# Reshaping a nanobody against a DUF1902 protein

The starting design is a 112-residue nanobody set against a DUF1902 domain-containing protein from Rhodopila globiformis. All structures and binding effects described here come from a prediction model, and none from experiments.

Target sequence: MERMMADQPLGHDKPGADDMGSLQVQAHWDAAAEVWWAESDDLPGLATEAPSFPELMTHIKSLAPTIIRENLGRRPDGLSVRVAGNASEETFKING

Starting nanobody: EVQLVESGGGLVQAGGSLRLSCVASGIIIRGDALAWYRQPPGNERDWVATILHDRTEYADSVKGRFTVSRDNAKNTLYLQMNSLEPEDTATYYCWDLERQIWGQGTLVTVSS

The predicted pose of the binder on its target:
Amino acid sequence: MERMMADQPLGHDKPGADDMGSLQVQAHWDAAAEVWWAESDDLPGLATEAPSFPELMTHIKSLAPTIIRENLGRRPDGLSVRVAGNASEETFKING
Amino acid sequence: EVQLVESGGGLVQAGGSLRLSCVASGIIIRGDALAWYRQPPGNERDWVATILHDRTEYADSVKGRFTVSRDNAKNTLYLQMNSLEPEDTATYYCWDLERQIWGQGTLVTVSS
């Protein structure tokens, strides 16, 4: 039995280990206001709402490139964003 | 004609305070998510704060010192900046997230 990962020296190439997951956005239904709203620890400063989940997705798709560029200092191209809340979920890839 | 116009910038000593305003014309900002950003001289623009309704969020570097708010009757977004540090020197911009409109910016200089 071999422990391949223990104390690996620098210089071991790993595939883009930090690019395998999606940036996560949490969507919430506010029954009193009758809107979906979004927040995200991965996209700090993201704030938007919409009366339906498809419209919320439209807003998030429009905002995510700017939030990623301006708030995280990262290139948005090629990143994926997953939006989920209760029985609703959608993932999109930022490419234009 | 739709515009966001920032004002209230100026020169202030470290430890001081300023309040910035962003007045919207040609649109009603009630219900919009709104944000403040800043661009230090010679550097990239940084996010500062976001507000939607009563929900606010701040960059770690300003939390506890800056407060974002708005006055819907005046169609105005505010940024109260306290305990200013030289690192807060920047041109400050407001941004309407919903409409994706930026203001022209107001310069804040914090001297030591």

Numbering runs sequentially along each chain and follows no antibody scheme.

The nanobody's CDR2 lies along a target loop and neighbouring strands. Its T50 and E57 hydrogen-bond to the backbone of target G45, L52 rests on target A47 and T48, H53 meets target E49, and R55 leans on target W37. From CDR1, A33 touches target A47.

In CDR3, W95, L97 and Q100 cover a helical patch formed by target S62, L63, T66 and I67. The framework joins in through Y37, R45 and W47, which between them reach target P44, G45, E70 and N71.

Each trial changes the nanobody and is compared with the best design so far, called the template.

## Trial 1: I28T

I28T is expected to help, and it enters the template. This CDR1 position has no steady contact with the target as either isoleucine or threonine, so the contacts do not explain the gain.

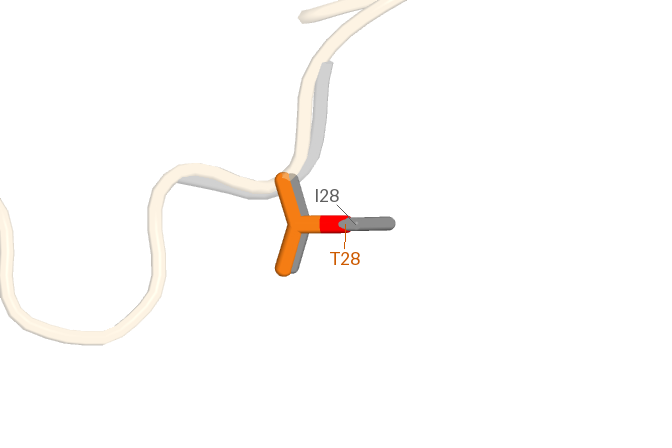
I28T, with no target residue near enough to draw; close-ups show old side chains in gray, new ones in orange and target residues in blue. Each close-up shows one of several predicted models, with close polar atoms joined by dashes; the description keeps to bonds found in a majority of the models.

## Trial 2: R55I

R55I is predicted to diminish binding sharply, so the template stays. Arginine lies against target W37, and with isoleucine the model finds no reliable pose. A flat, positive guanidinium group suits a tryptophan ring, and a short, branched side chain probably cannot stand in for it.

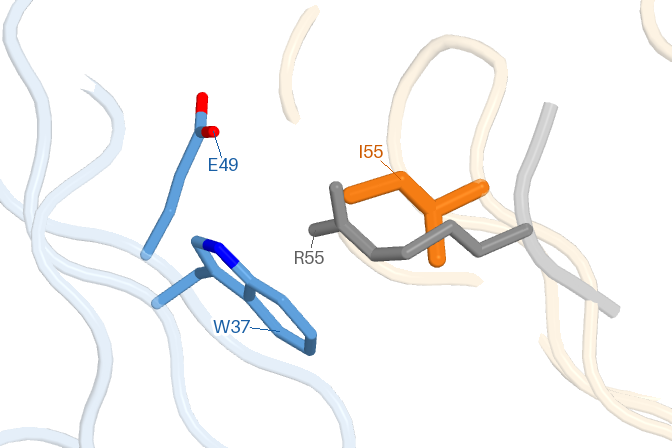
R55I beside target W37 and E49.

## Trial 3: T50V+L52M+E57I+L97M

With T50V+L52M+E57I+L97M, the nanobody is far less likely to bind, by the model. Its placement becomes uncertain. T50 and E57, both bonded to target G45, turn nonpolar, while methionines replace the leucines against the target's strand and helix. Losing polar partners for the loop may matter, but no change is isolated.

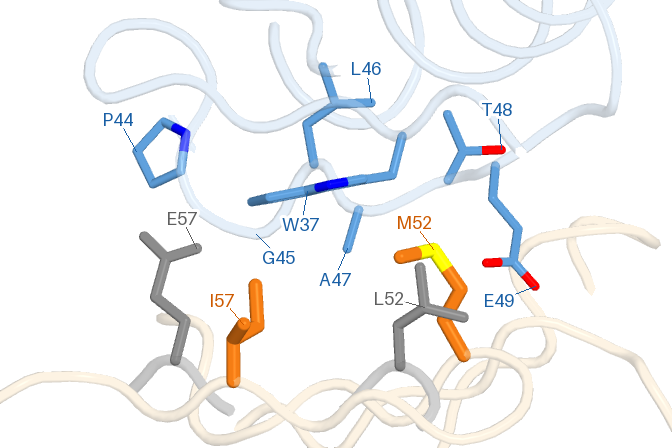
L52M and E57I near target W37 and the stretch from P44 to E49.

## Trial 4: A33M+T50L+L52S+E57S

A33M+T50L+L52S+E57S is expected to hurt badly. No dependable complex emerges. Nanobody A33 and T50, close against target A47 and G45, grow larger, while L52 and E57 shrink. Crowding in one spot and gaps in another could both contribute.

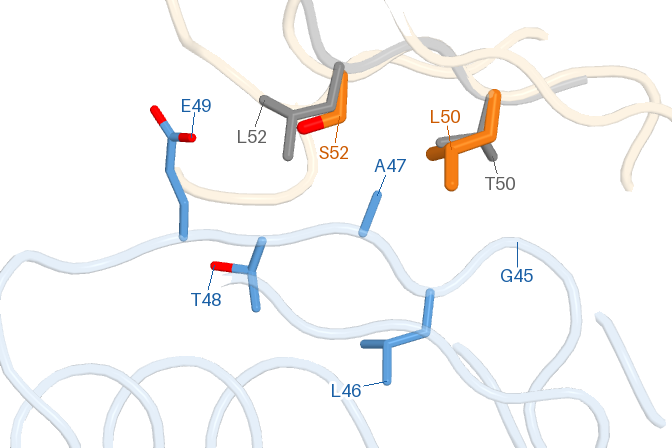
L52S and T50L, laid onto the template's pose, with target G45 through E49.

## Trial 5: H53R

H53R is predicted to leave binding about the same, and the template keeps histidine. The hydrogen bond to target E49 becomes a salt bridge, with packing preserved. Pairing charges near the surface costs desolvation, which may cancel the benefit.

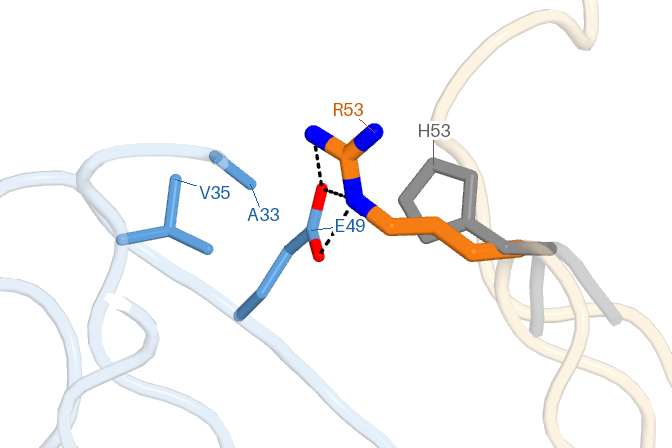
H53R with target A33, V35 and E49.

## Trial 6: R55M

R55M makes binding much less likely, by the model. The arginine on target W37 is gone, and so is any convincing pose. Methionine is long and flexible, so reach and hydrophobic packing seem insufficient. Together with R55I, this points to the charged tip of arginine.

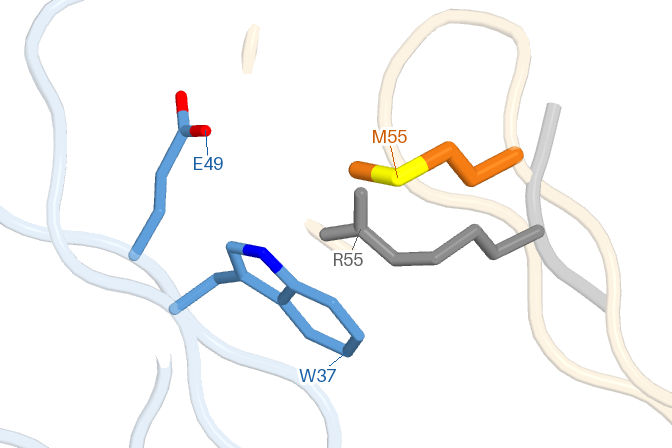
R55M next to target W37 and E49.

## Trial 7: H53F+R55F+W95K+L97Y

The model predicts that H53F+R55F+W95K+L97Y greatly diminishes binding. It cannot place the variant with confidence. Phenylalanines replace the polar partners of target E49 and W37, lysine replaces the ring on target T66, and tyrosine replaces the leucine on target L63. Losing R55 could be enough by itself, so little can be said about the others.

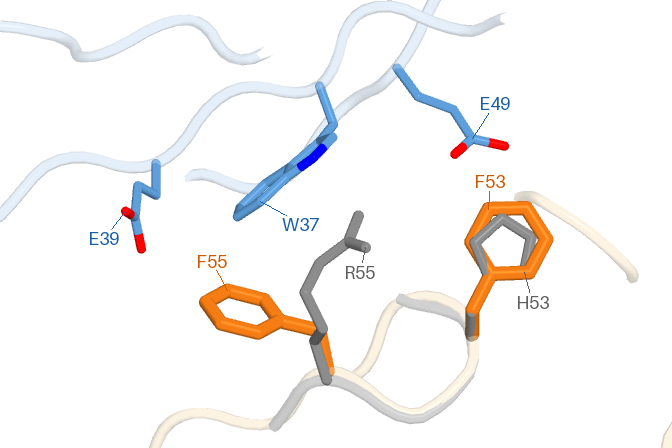
R55F and H53F, overlaid on the template's pose, near target W37, E39 and E49.

## Trial 8: T50R+L52M+L97I+Q100F

A large drop in binding is predicted for T50R+L52M+L97I+Q100F. The docking is unresolved. Arginine is a big load for the threonine site beside target G45, and phenylalanine cannot reproduce the side-chain hydrogen bonding of Q100 at target S62. Either might outweigh the milder leucine swaps.

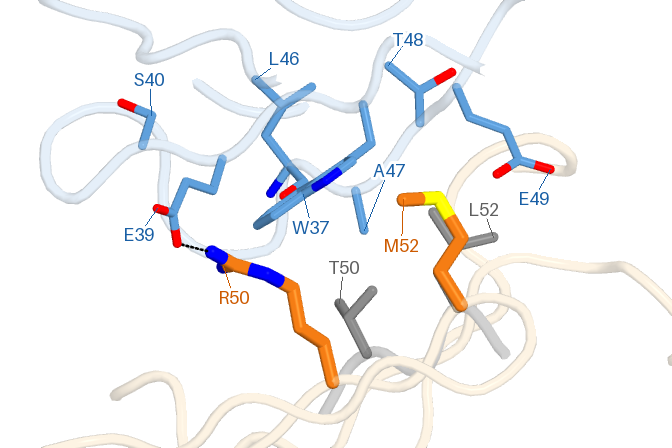
L52M and T50R among target W37, E39, S40 and L46 through E49.

## Trial 9: H53Y

H53Y is expected to hurt severely and is dropped. Tyrosine still packs on target E49 and hydrogen-bonds to it, but contacts vanish elsewhere: nanobody Y37 with target E70, L52 with target E49, and L97 with target L63. Perhaps the larger, rigid ring nudges the whole nanobody aside, whereas flexible arginine can adapt.

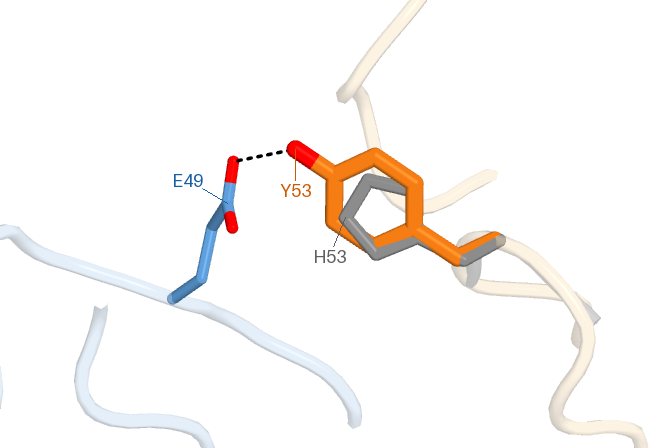
H53Y at target E49, with the earlier nanobody laid onto the new pose.

## Trial 10: T50V+L52F+W95Y+L97I

By the model, T50V+L52F+W95Y+L97I is much less likely to bind. These modest-looking swaps leave no trustworthy pose. Valine lacks threonine's hydroxyl at target G45, phenylalanine adds bulk over target A47 to E49, and the CDR3 changes reshape the packing on target T66 and L63. Their effects cannot be separated.

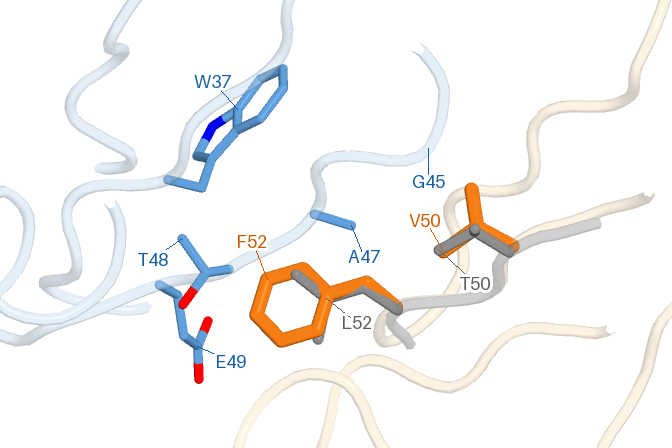
L52F and T50V with target W37, G45 and A47 through E49.

## Trial 11: G31L+L52K+E57W+Q100T

G31L+L52K+E57W+Q100T is predicted to diminish binding heavily. No arrangement is convincing. Leucine adds bulk where G31 only grazes target E49, lysine puts charge in the L52 packing site, tryptophan may crowd target P44, and threonine shortens the reach toward target S62. Any could be responsible.

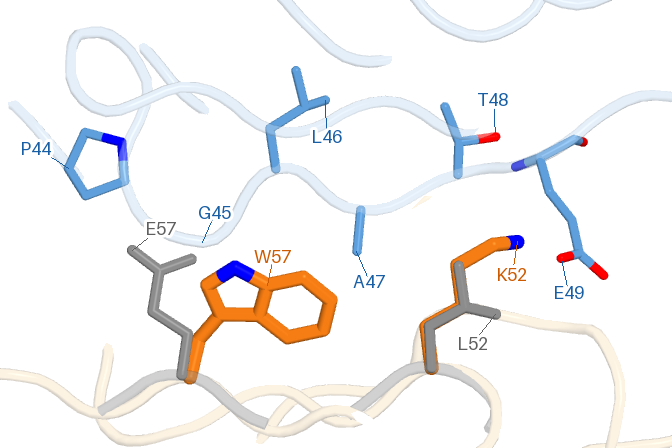
E57W and L52K, placed on the template's pose, along target P44 to E49.

## Trial 12: T50S+L52F+R55G+L97W

Expect T50S+L52F+R55G+L97W to hurt a great deal. The model fails to settle on a complex. Serine keeps a hydroxyl for target G45, but both leucines become larger aromatics, and glycine leaves no side chain for target W37. That last loss is a likely contributor, given the single changes at R55.

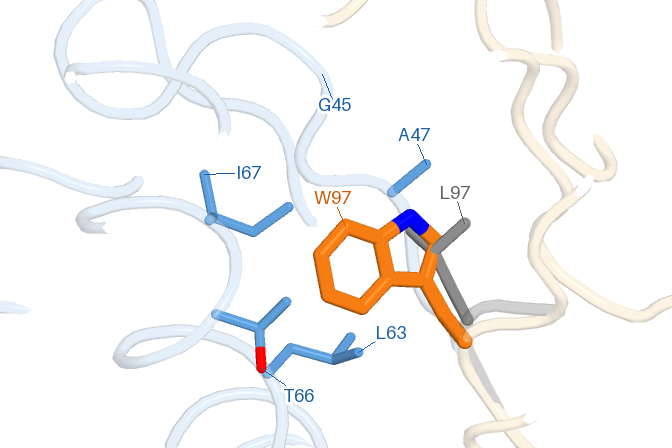
L97W, superposed on the template's pose, near target G45, A47, L63, T66 and I67.

## Trial 13: L52S+H53F+R55E+Q100R

L52S+H53F+R55E+Q100R leaves the nanobody far less likely to bind, by the model. Its position is again unclear. CDR2 gives up leucine packing and histidine's hydrogen bonding, and the charge at target W37 is reversed, which may repel nearby target E49. The partner of target S62 changes too, so blame cannot be assigned.

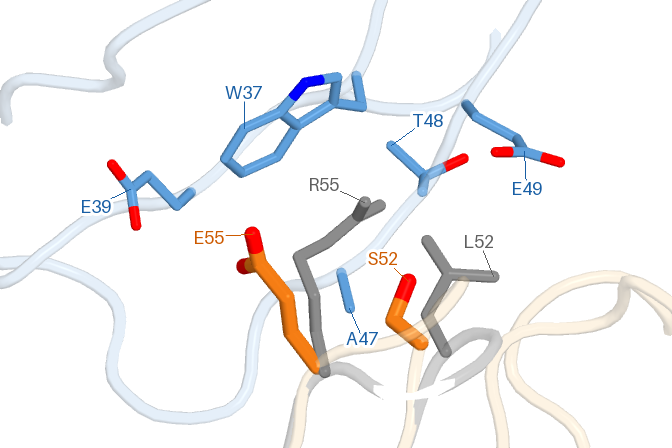
L52S and R55E, set on the template's pose, with target W37, E39 and A47 through E49.

## Trial 14: G31D+L52M+R55Y+L97I

For G31D+L52M+R55Y+L97I, predicted binding falls steeply. No credible pose remains. Aspartate brings negative charge toward target E49, and tyrosine offers target W37 a ring without a positive charge. Both are plausible liabilities, though the leucine swaps may add to the damage.

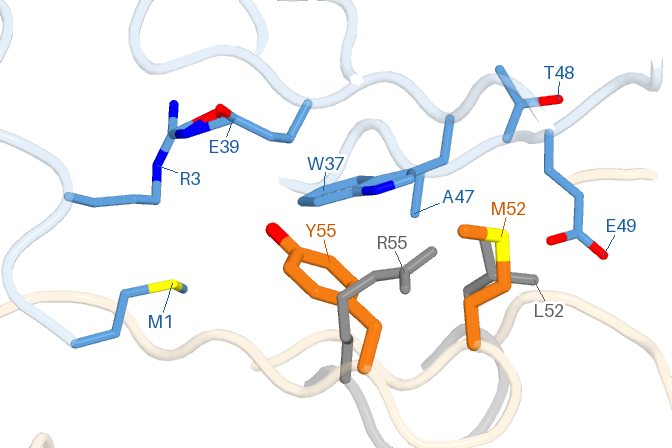
L52M and R55Y near target W37, E39 and A47 through E49.

## Trial 15: L97Y

L97Y is predicted to boost binding and joins the template. Leucine touches only target L63. Tyrosine keeps that contact, extends over target G45, L46 and A47, and hydrogen-bonds to the G45 backbone. Nanobody T50 loses its hold on G45, while Q100 gains a hydrogen bond to target T66.

Linking the target's helix and loop plausibly accounts for the gain. The same change was part of trial 7, which shows how a group can hide a useful member.

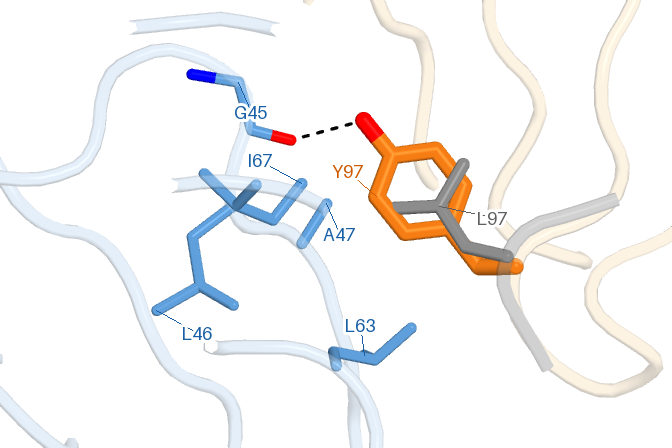
L97Y between target G45, L46, A47, L63 and I67.

## Trial 16: D32A+E57D+Y97G+E98R

D32A+E57D+Y97G+E98R is expected to hurt greatly, and the template stands. The pose becomes unreliable. Glycine removes the tyrosine's contacts and may loosen CDR3, while aspartate may fall short of target G45. Nanobody D32 and E98 have no steady target contacts, though changing their charges could act indirectly.

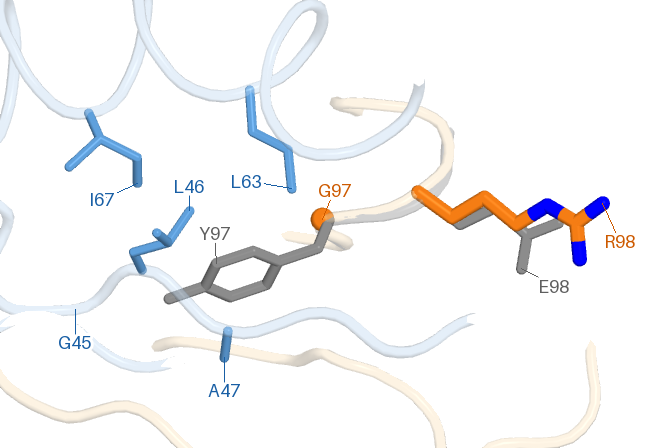
Y97G and E98R, mapped onto the template's pose, with target G45 to A47, L63 and I67.

## Trial 17: D32E+H53R+E57Q+Y97S

D32E+H53R+E57Q+Y97S is more likely to bind, by the model, and becomes the template. Q57 trades packing on target P44 for G45 and hydrogen-bonds to the backbones of both G45 and L46. An amide can donate as well as accept hydrogen bonds, which suits exposed backbone. R53 forms its salt bridge with target E49, and E32 has no steady contact.

S97 only brushes target L63, but T50 regains its hold on target G45. Tyrosine is evidently dispensable here, perhaps because T50 and Q57 now serve the loop. No single change can take the credit.

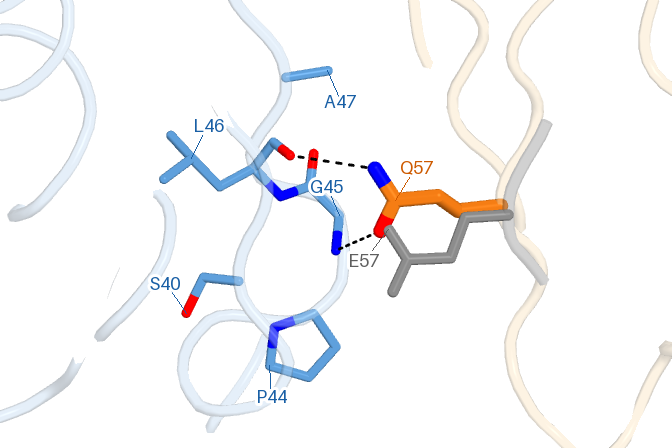
E57Q with target S40 and P44 through A47.

## The resulting design

The best design carries I28T+D32E+H53R+E57Q+L97S. It is predicted to bind far better than the start, with a confidently modelled interface.

Final nanobody: EVQLVESGGGLVQAGGSLRLSCVASGITIRGEALAWYRQPPGNERDWVATILRDRTQYADSVKGRFTVSRDNAKNTLYLQMNSLEPEDTATYYCWDSERQIWGQGTLVTVSS

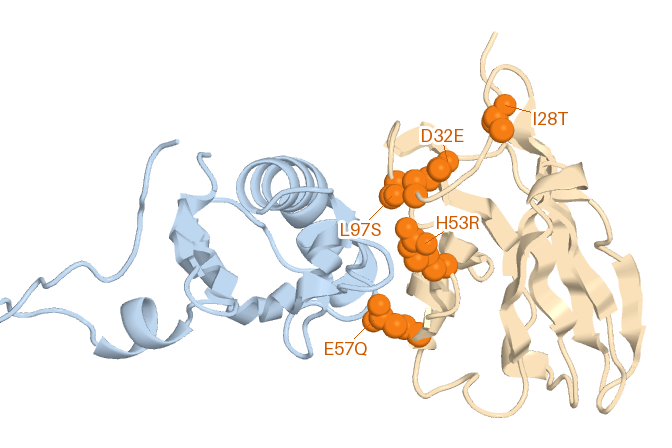
The final complex, with the target in pale blue, the nanobody in pale orange and side chains that differ from the start as orange spheres.

## What this target wants

The predictions most clearly favor arginine at nanobody position 55, where it rests on target W37 and, in the final design, also pairs with E49. At 53, histidine or arginine suits target E49, while tyrosine is best avoided.

For the target loop around G45, they favor hydrogen-bonding side chains: T50 with Q57, or a tyrosine reaching over from 97. Position 97 can also be serine in the final combination.

The favored designs all keep A33 and L52 over target A47, W95 and polar Q100 on the helical patch, and framework Y37, R45 and W47 around target E70 and N71. None of these was changed alone, so their individual worth is uncertain. Still, every variant that replaced L52 or T50 fared far worse in the model, which argues against rebuilding the core of CDR2 all at once.